# A nanobody against a thioredoxin-like protein from Pseudoteredinibacter isoporae

A tryptophan stands just ahead of the Cys-Gly-Pro-Cys motif in the target, the thioredoxin-like negative regulator of GroEL from Pseudoteredinibacter isoporae. The sequence used may be one domain of that protein. Every structure and binding outcome here was predicted, and none was measured.

Target: MSNRLIELSKSGHTSNPPLLLLWFSAQWCGPCRTMIPVFNQAQDSYAEVMNIIKVDVDQEQQLVSEFGIRAVPSFVLVGPNGVVDSRSGLAGYEELSQWFDHHLATFQN

Starting nanobody: QVQLVESGGGLVQPGGSLRLSCAASGFTLSDYDMGWFRQDPGKEREFVAALNEPGDDTAYADSVKGRFTISRDNAKNTLYLQMNNPKPEDTAVYYCARFNDDMVILPSGGGDYWGQGTQVTVSS

Backbone model:
């Protein structure tokens, strides 16, 4: 893990949840804006088990390169042992919650 | 058949103004989110400005806010970038781009639909 990723894993919360979601986004990205309500809902629902961090691709070019991000929105799920999964493109809450729940169940084992 | 052709670049003095054009063919420009990017030699392309499909929302890089304005003329199927008070650091090749509906390809990820670019040089 890069030092920048370690910094991000600690930001935004006082606890240290088992999962970190990196949401790669840009201010000029229409689909990214559409997803803001979805991510607010996810933050509310998953606060105890997941830290959701918005990564601005214009400000975090090193992270974009590190994770090979080629499009926005993109999502990288990071667990204690590194990257768990990734996906790209517009998604609804139900789709994302199923994806989160799948990996949360795997993480507890 | 989709084409984007940028024009209007050239040499400009600091504090002057320049308007770039991006003529679209093969599609209706007002059906898509559109944007401008720029690239210095040896560097990655960087975001400059974007205009959403309805035409009622814009976004700008911090470095150009208050100086550059994105707009379009639907009758001419043309996107514009008005560059006021340019600075030497604005020197670059400028590209227009058409964005996808469900995700937007980063400049480093290869373009969906990008023009060939127009050079802007701001004298020091």
């Amino acid at each position: 893990m890069s030092n920048r990723l370690i910094e991000l894993s600690k930001s935004g919360h006082t606890s240290n949840p088992p999962l970190l979601l990196l949401w790669f986004s840009a201010q000029w990205c229409g689909p990214c804006r559409t997803m803001i309500p979805v991510f607010n809902q996810a933050q509310d629902s998953y606060a105890e088990v997941m830290n959701i961090i918005k990564v601005d691709v214009d400000q975090e070019q090193q992270l974009v390169s590190e994770f090979g991000i080629r499009a926005v929105p993109s999502f990288v799920l990071v667990g204690p042992n590194g990257v768990v999964d990734s996906r790209s493109g517009l998604a609804g809450y139900e789709e994302l919650s199923q994806w989160f729940d799948h990996h949360l169940a795997t993480f507890q084992n | 058949q989709v084409q984007l052709v940028e024009s209007g670049g050239g040499l400009v003095q600091p504090g002057g103004s320049l308007r770039l054009s991006c003529a679209a063919s093969g599609f209706t420009l007002s059906d898509y989110d559109m944007g401008w990017f720029r690239q210095d030699p040896g560097k990655e392309r960087e975001f400059v400005a974007a205009l959403n499909e309805p035409g009622d929302d814009t976004a700008y890089a911090d470095s150009v806010k208050g100086r550059f304005t994105i707009s379009r003329d639907n009758a001419k199927n043309t996107l514009y970038l008005q560059m006021n008070n340019p600075k030497p650091e604005d020197t670059a090749v400028y590209y227009c781009a058409r964005f996808n509906d469900d995700m937007v390809i980063l400049p480093s990820g290869g373009g969906d639909y990008w023009g060939q670019g127009t050079q802007v040089t701001v004298s020091s």

Numbering runs sequentially along each chain rather than by an antibody scheme, and all substitutions were in the binder. The starting design could not be placed reliably on the target.

## 1. Val104Ile

The Val104Ile variant was predicted to keep roughly the affinity of the starting design. Lengthening this CDR3 side chain by one carbon left the binding position unresolved, and the substitution was dropped.

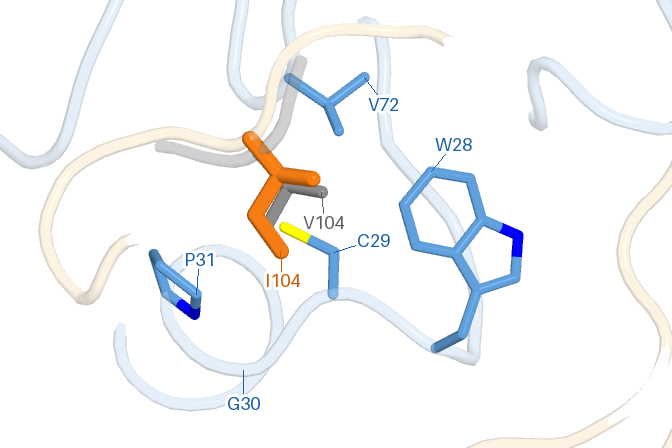
Val104Ile near target Trp28, Pro31 and Val72, with the old side chain gray, the new one orange and target residues blue. The close-ups each come from a single predicted structure, whose polar contacts are dashed; only those that persist from model to model count as bonds in the text.

## 2. Asp101Pro

With Asp101Pro, the modelled association seemed to improve, and this became the best design so far. The binder now had a defined pose, although Pro101 in CDR3 only grazed target Pro31 and Leu90. Proline restricts the backbone, so it may have helped by shaping the loop.

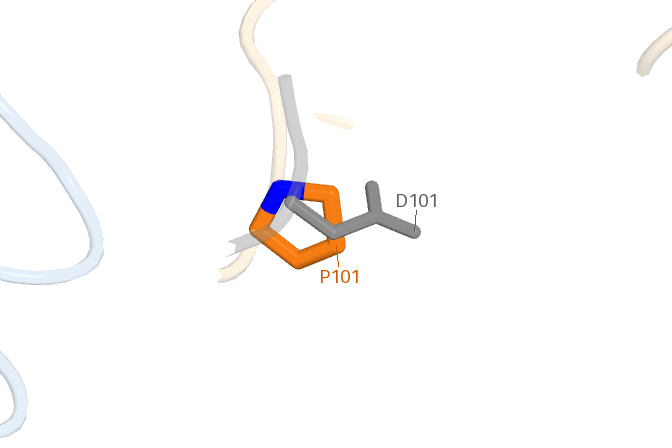
Asp101Pro, with no target residue close enough to be drawn.

## 3. Val104Gly, Leu106Asp and Pro107Leu

Given Val104Gly, Leu106Asp and Pro107Leu, the model expected diminished binding, and none was kept. Val104 had rested against target Trp28, Cys29 and Pro31, with a backbone hydrogen bond to Val72. Leu106 had occupied a largely hydrophobic patch formed by target Trp28, Val57 and Ile69 through Val72, bonding to the Arg70 backbone. Pro107 had made no lasting contact. The pose became uncertain, plausibly because two nonpolar anchors went at once.

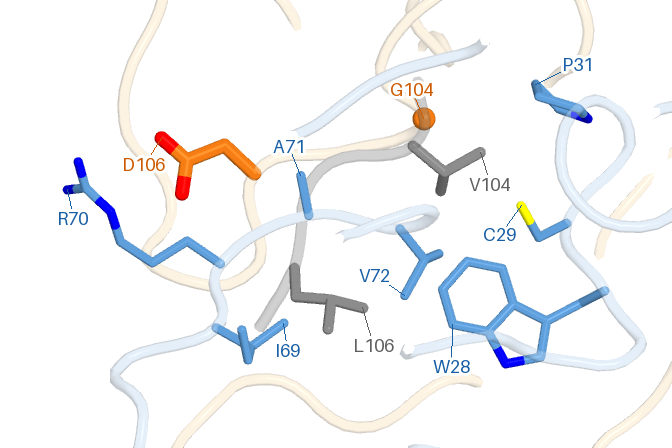
Leu106Asp and Val104Gly beside target Trp28, Pro31, Ile69 and Val72.

## 4. Met103Asp and Leu106Asp

The Met103Asp and Leu106Asp variant was predicted to lose much affinity and was discarded. Met103 had lain against target Ala71, Ser88 and Gly89. Carboxylates are costly to bury, and placing them at both of these nonpolar contacts may explain why no reliable pose remained.

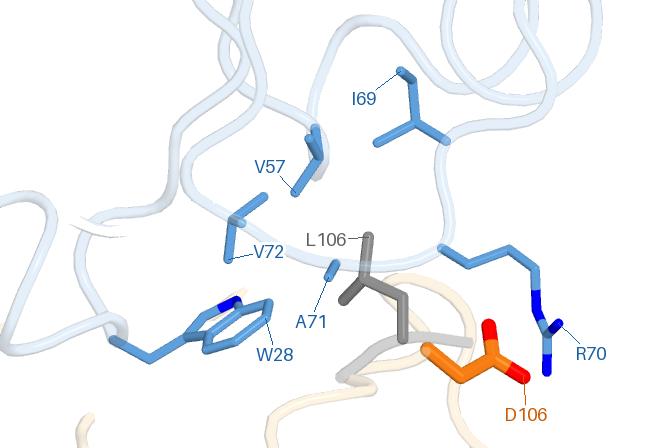
Leu106Asp beside target Trp28, Val57 and Ile69 through Val72.

## 5. Asp102Thr, Met103Glu and Leu106Asp

With Asp102Thr, Met103Glu and Leu106Asp, the modelled association seemed to deteriorate sharply, and the set was dropped. Asp102 had shared a backbone hydrogen bond with target Leu90. Acids again replaced Met103 and Leu106, and the binder again could not be placed. The threonine's part could not be separated out.

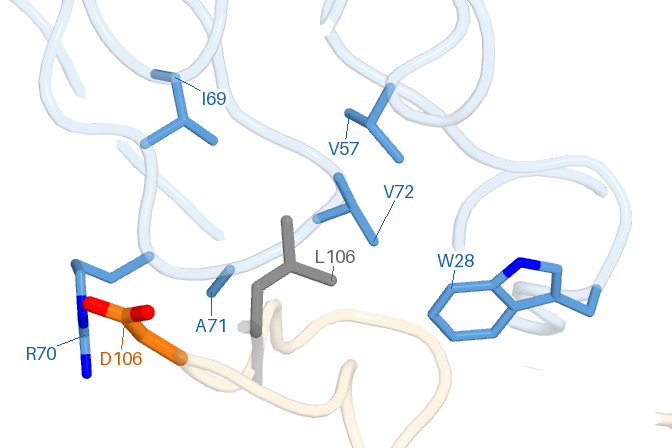
Leu106Asp laid onto the earlier design's pose, near target Trp28, Val57 and Arg70.

## 6. Asn52Phe, Met103Asp and Leu106Asp

Given Asn52Phe, Met103Asp and Leu106Asp, the model expected improved binding, and all three were carried forward. In CDR2, Asn52 had made no steady contact, whereas Phe52 lay against target Trp28, Gly30 and Arg33. The pose shifted, bringing Asp103 against target Leu90 and leaving Asp106 only brushing Trp28 and Arg70.

Framework Phe47 and Tyr60 picked up target Gln27, and Val104 gained target Ser88. Ala59 and Val104 left target Trp28, and Asp102 lost its backbone bond. Only Phe52 distinguished this variant from trial 4, so its ring probably anchored an arrangement that tolerated both aspartates.

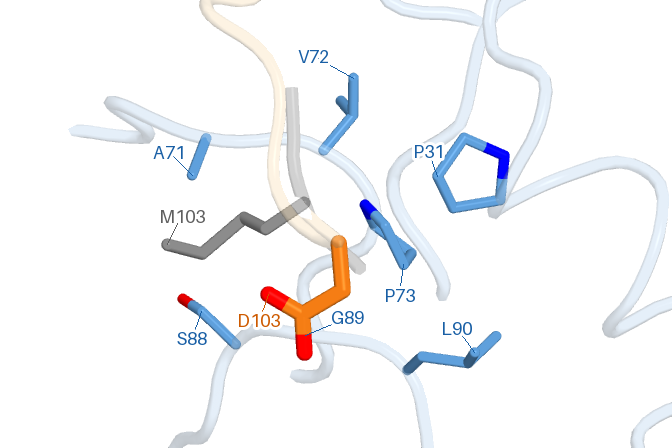
Met103Asp near target Pro31, Ala71, Gly89 and Leu90.

## 7. Asp103Glu

The Asp103Glu variant was predicted to keep about the affinity of the best design so far and was not adopted. The longer acid gave up target Leu90 and only skimmed Pro31, while binder Pro107 gained target Ile69, perhaps an even trade.

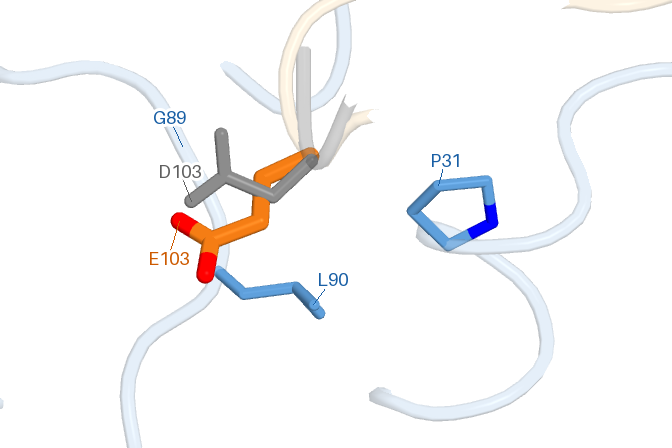
Asp103Glu beside target Pro31, Gly89 and Leu90.

## 8. Phe52Leu

With Phe52Leu, the modelled association seemed to weaken, so phenylalanine stayed. Leucine kept target Arg33 but lost Trp28 and Gly30, and binder Phe47 lost target Gln27. A broad, flat ring apparently covered this surface better than a branched aliphatic chain.

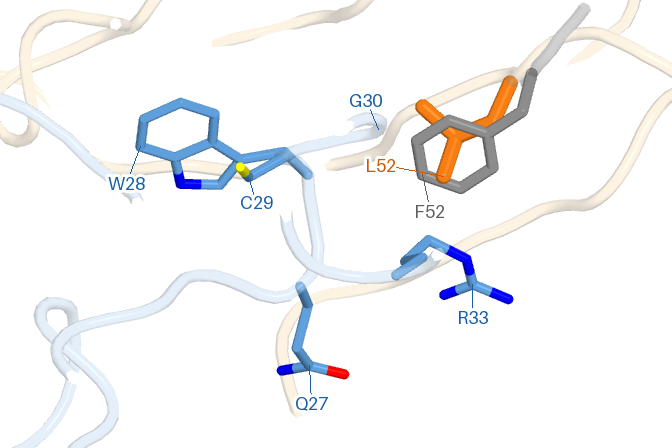
Phe52Leu beside target Trp28, Gly30 and Arg33.

## 9. Val104His and Pro107Leu

Given Val104His and Pro107Leu, the model expected improved binding, and both were kept. His104 retained valine's contact with target Ala71 but not Ser88. Pro107 had touched target Val57, Arg70 and Ala71. Leu107 reached Trp28 and Ile69 through Val72, and hydrogen-bonded to the Arg70 backbone, where proline has no amide hydrogen to offer. Leucine thus refilled the patch once held by Leu106, a likely source of the gain, though neither substitution was tried alone.

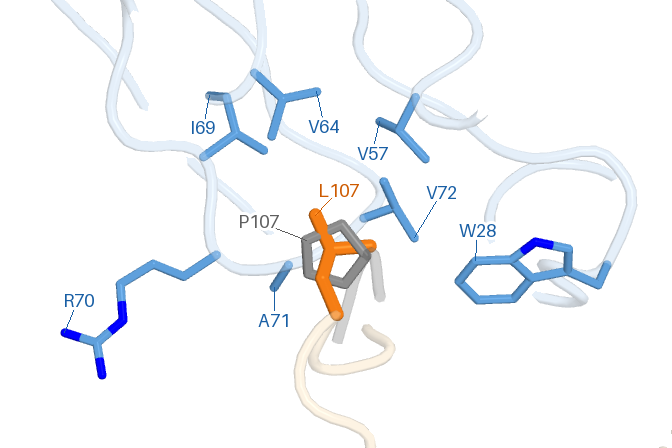
Pro107Leu among target Trp28, Val57, Ile69, Arg70 and Val72.

## 10. Gly109Lys

The Gly109Lys variant was predicted to gain affinity and became the best design so far. Neither residue at this CDR3 position made lasting contact with the target, so the contacts did not explain the gain.

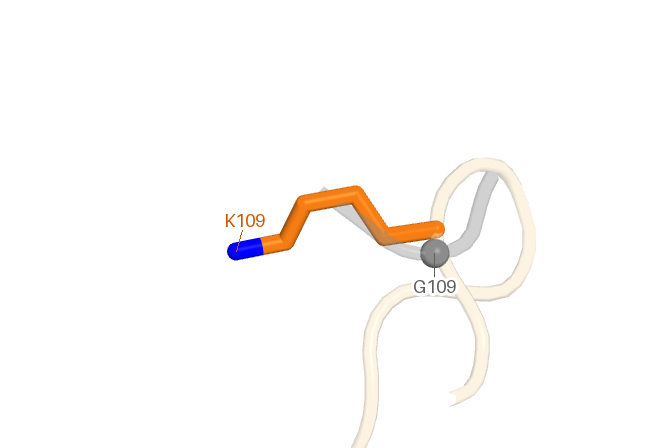
Gly109Lys, with no target residue near enough to be shown.

## 11. Gly55Asp, Phe99Ile and Asp103Glu

With Gly55Asp, Phe99Ile and Asp103Glu, the modelled association seemed to deteriorate greatly, and none was retained. Asp55 formed a salt bridge with target Arg33, where glycine had made no contact, and His104 gained target Gly89. Ile99 still met target Trp28, but without an aromatic ring. Glu103 lost the backbone bond and close contact that Asp103 by then had with target Leu90. Glutamate had been tolerated in an earlier design, so the cause remained unclear.

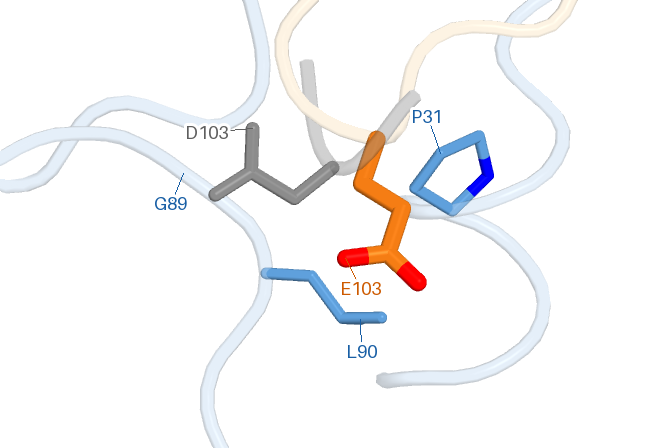
Asp103Glu near target Pro31, Gly89 and Leu90.

## 12. Asp33Leu and Ser108Arg

Given Asp33Leu and Ser108Arg, the model expected greatly diminished binding, and both were dropped. In CDR1, Asp33 had grazed target Gly30, and leucine added only a faint touch on Trp28. Arg108 lost serine's light contact with target Arg70, possibly through charge repulsion, and binder Ile105 left target Pro31. These small changes hardly accounted for so large a loss.

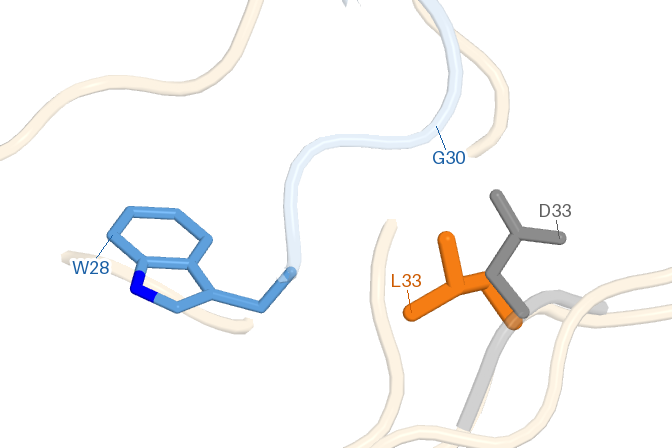
Asp33Leu beside target Trp28 and Gly30.

## 13. Asp103Gln and His104Phe

The Asp103Gln and His104Phe variant was predicted to lose much affinity and was set aside. The old residues had held target Leu90 and Ala71, respectively, but the variant had no dependable pose. Two larger neighbouring side chains may have crowded the loop.

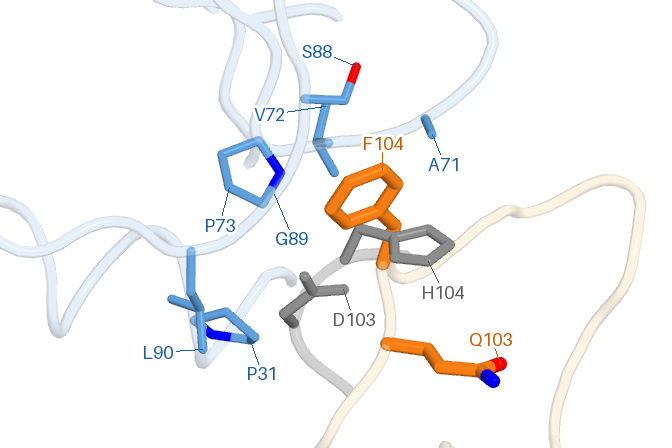
His104Phe and Asp103Gln near target Ala71, Ser88 and Leu90.

## 14. Asp103Leu

With Asp103Leu, the modelled association seemed to decline, so aspartate stayed. Leucine preserved both the backbone bond and the packing with target Leu90, leaving the loss unexplained by contacts. A polar side chain may suit this position better in this pose.

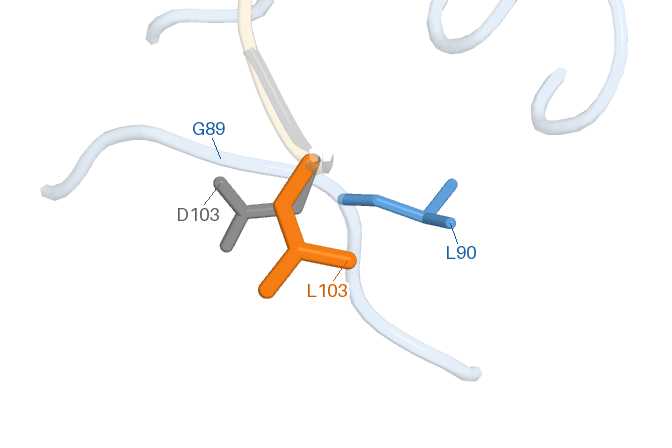
Asp103Leu beside target Gly89 and Leu90.

## 15. Asp103His and Leu107Phe

Given Asp103His and Leu107Phe, the model expected far weaker binding, and neither was kept. The pose shifted. His103 left target Leu90 and took over Ile105's contacts with target Cys29 and Pro31 and its backbone bond to Val72. His104 and Ile105 bonded to target Arg70 instead. Of leucine's patch, Phe107 retained only Trp28, suggesting that the ring fitted poorly, although histidine could also have driven the rearrangement.

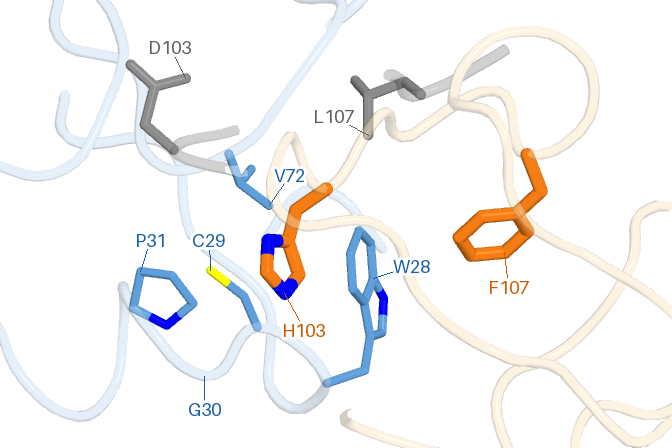
Asp103His and Leu107Phe near target Trp28, Pro31 and Val72, with the old binder laid onto the new pose.

## 16. Asp33His, Phe52Asp and Leu107Val

The Asp33His, Phe52Asp and Leu107Val variant was predicted to lose a great deal of affinity and was discarded. His33 made no steady contact. Asp52 traded the ring's packing for a salt bridge with target Arg33, while binder Asp57 lost its own bridge to that arginine. The shorter Val107 kept its backbone bond but missed target Trp28 and Ile69. Binder Ala50 also left Trp28, so uncovering the tryptophan was a plausible cause.

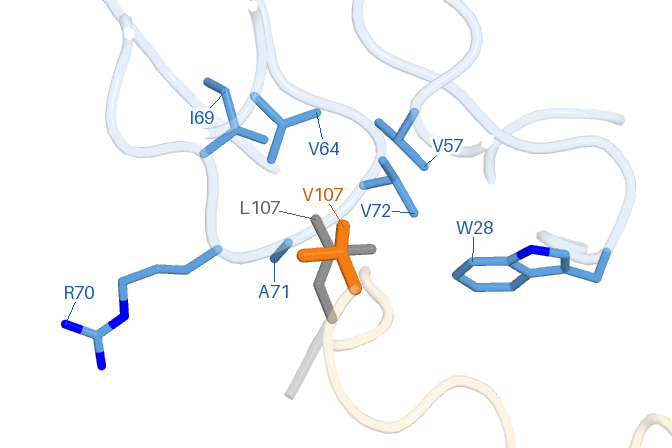
Leu107Val among target Trp28, Val57, Ile69 and Val72.

## 17. Asp103Asn

With Asp103Asn, the modelled association seemed to hold, and the best design so far was unchanged. Asparagine, similar in size but neutral, kept the backbone bond and packing with target Leu90. The negative charge therefore appeared dispensable.

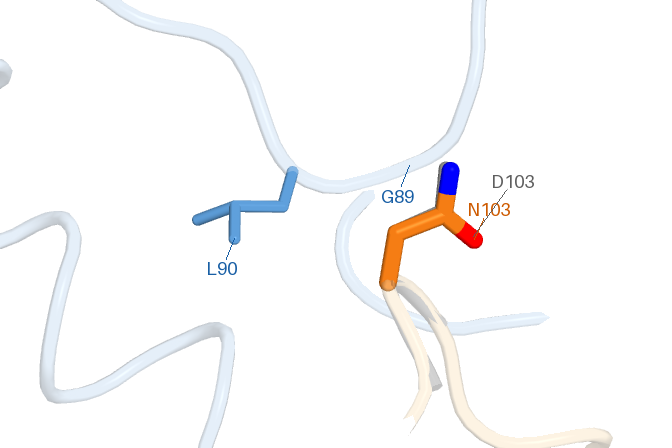
Asp103Asn beside target Gly89 and Leu90.

## 18. Ala59Leu and Asp103Asn

Given Ala59Leu and Asp103Asn, the model expected severely diminished binding, and the pair was dropped. Ala59 in CDR2 had lightly touched target Gln27 and Arg33, and the variant could not be placed reliably. Since Asn103 alone was tolerated, leucine was the likely cause, perhaps for lack of room.

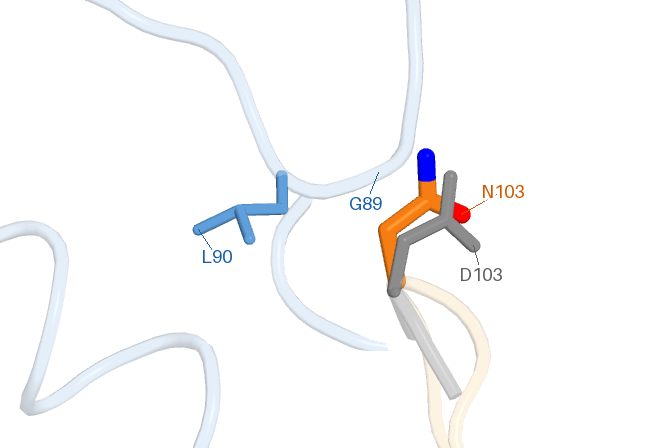
Asp103Asn near target Gly89 and Leu90.

## What the target wants from a binder

The best design came from trial 10 and carried Asn52Phe, Asp101Pro, Met103Asp, Val104His, Leu106Asp, Pro107Leu and Gly109Lys. It was predicted to bind far better than the start, with a confidently modelled interface.

Final nanobody: QVQLVESGGGLVQPGGSLRLSCAASGFTLSDYDMGWFRQDPGKEREFVAALFEPGDDTAYADSVKGRFTISRDNAKNTLYLQMNNPKPEDTAVYYCARFNPDDHIDLSKGGDYWGQGTQVTVSS

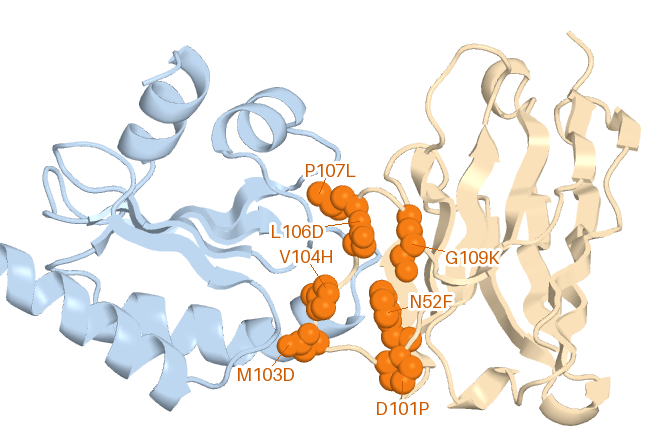
The final complex, with the target pale blue, the binder pale orange and side chains that differ from the start as orange spheres.

The predictions favor enclosing target Trp28 with aromatic and aliphatic side chains, here binder Phe37, Phe47, Ala50, Phe52, Phe99, Ile105 and Leu107. Position 52 preferred an aromatic ring that also covered target Gly30 and Arg33. Nearby, binder Asp57 paired with target Arg33, and Tyr60 made a backbone hydrogen bond to target Gln27.

They also favor a CDR3 held by backbone hydrogen bonds, from binder 103 to target Leu90, 105 to Val72 and 107 to Arg70. That arrangement suited a short polar residue at 103, isoleucine at 105 against target Cys29 and Pro31, and leucine at 107 in the patch around target Val57 and Ile69. Pro101 and Lys109 helped with little or no direct contact.

The predictions argue against bulk at binder position 59, leucine at 52 or 103, and stripping hydrophobic CDR3 anchors without a compensating contact. Variants with a larger or smaller residue in place of Leu107, or a new salt bridge to target Arg33, also fared poorly, though each carried other substitutions.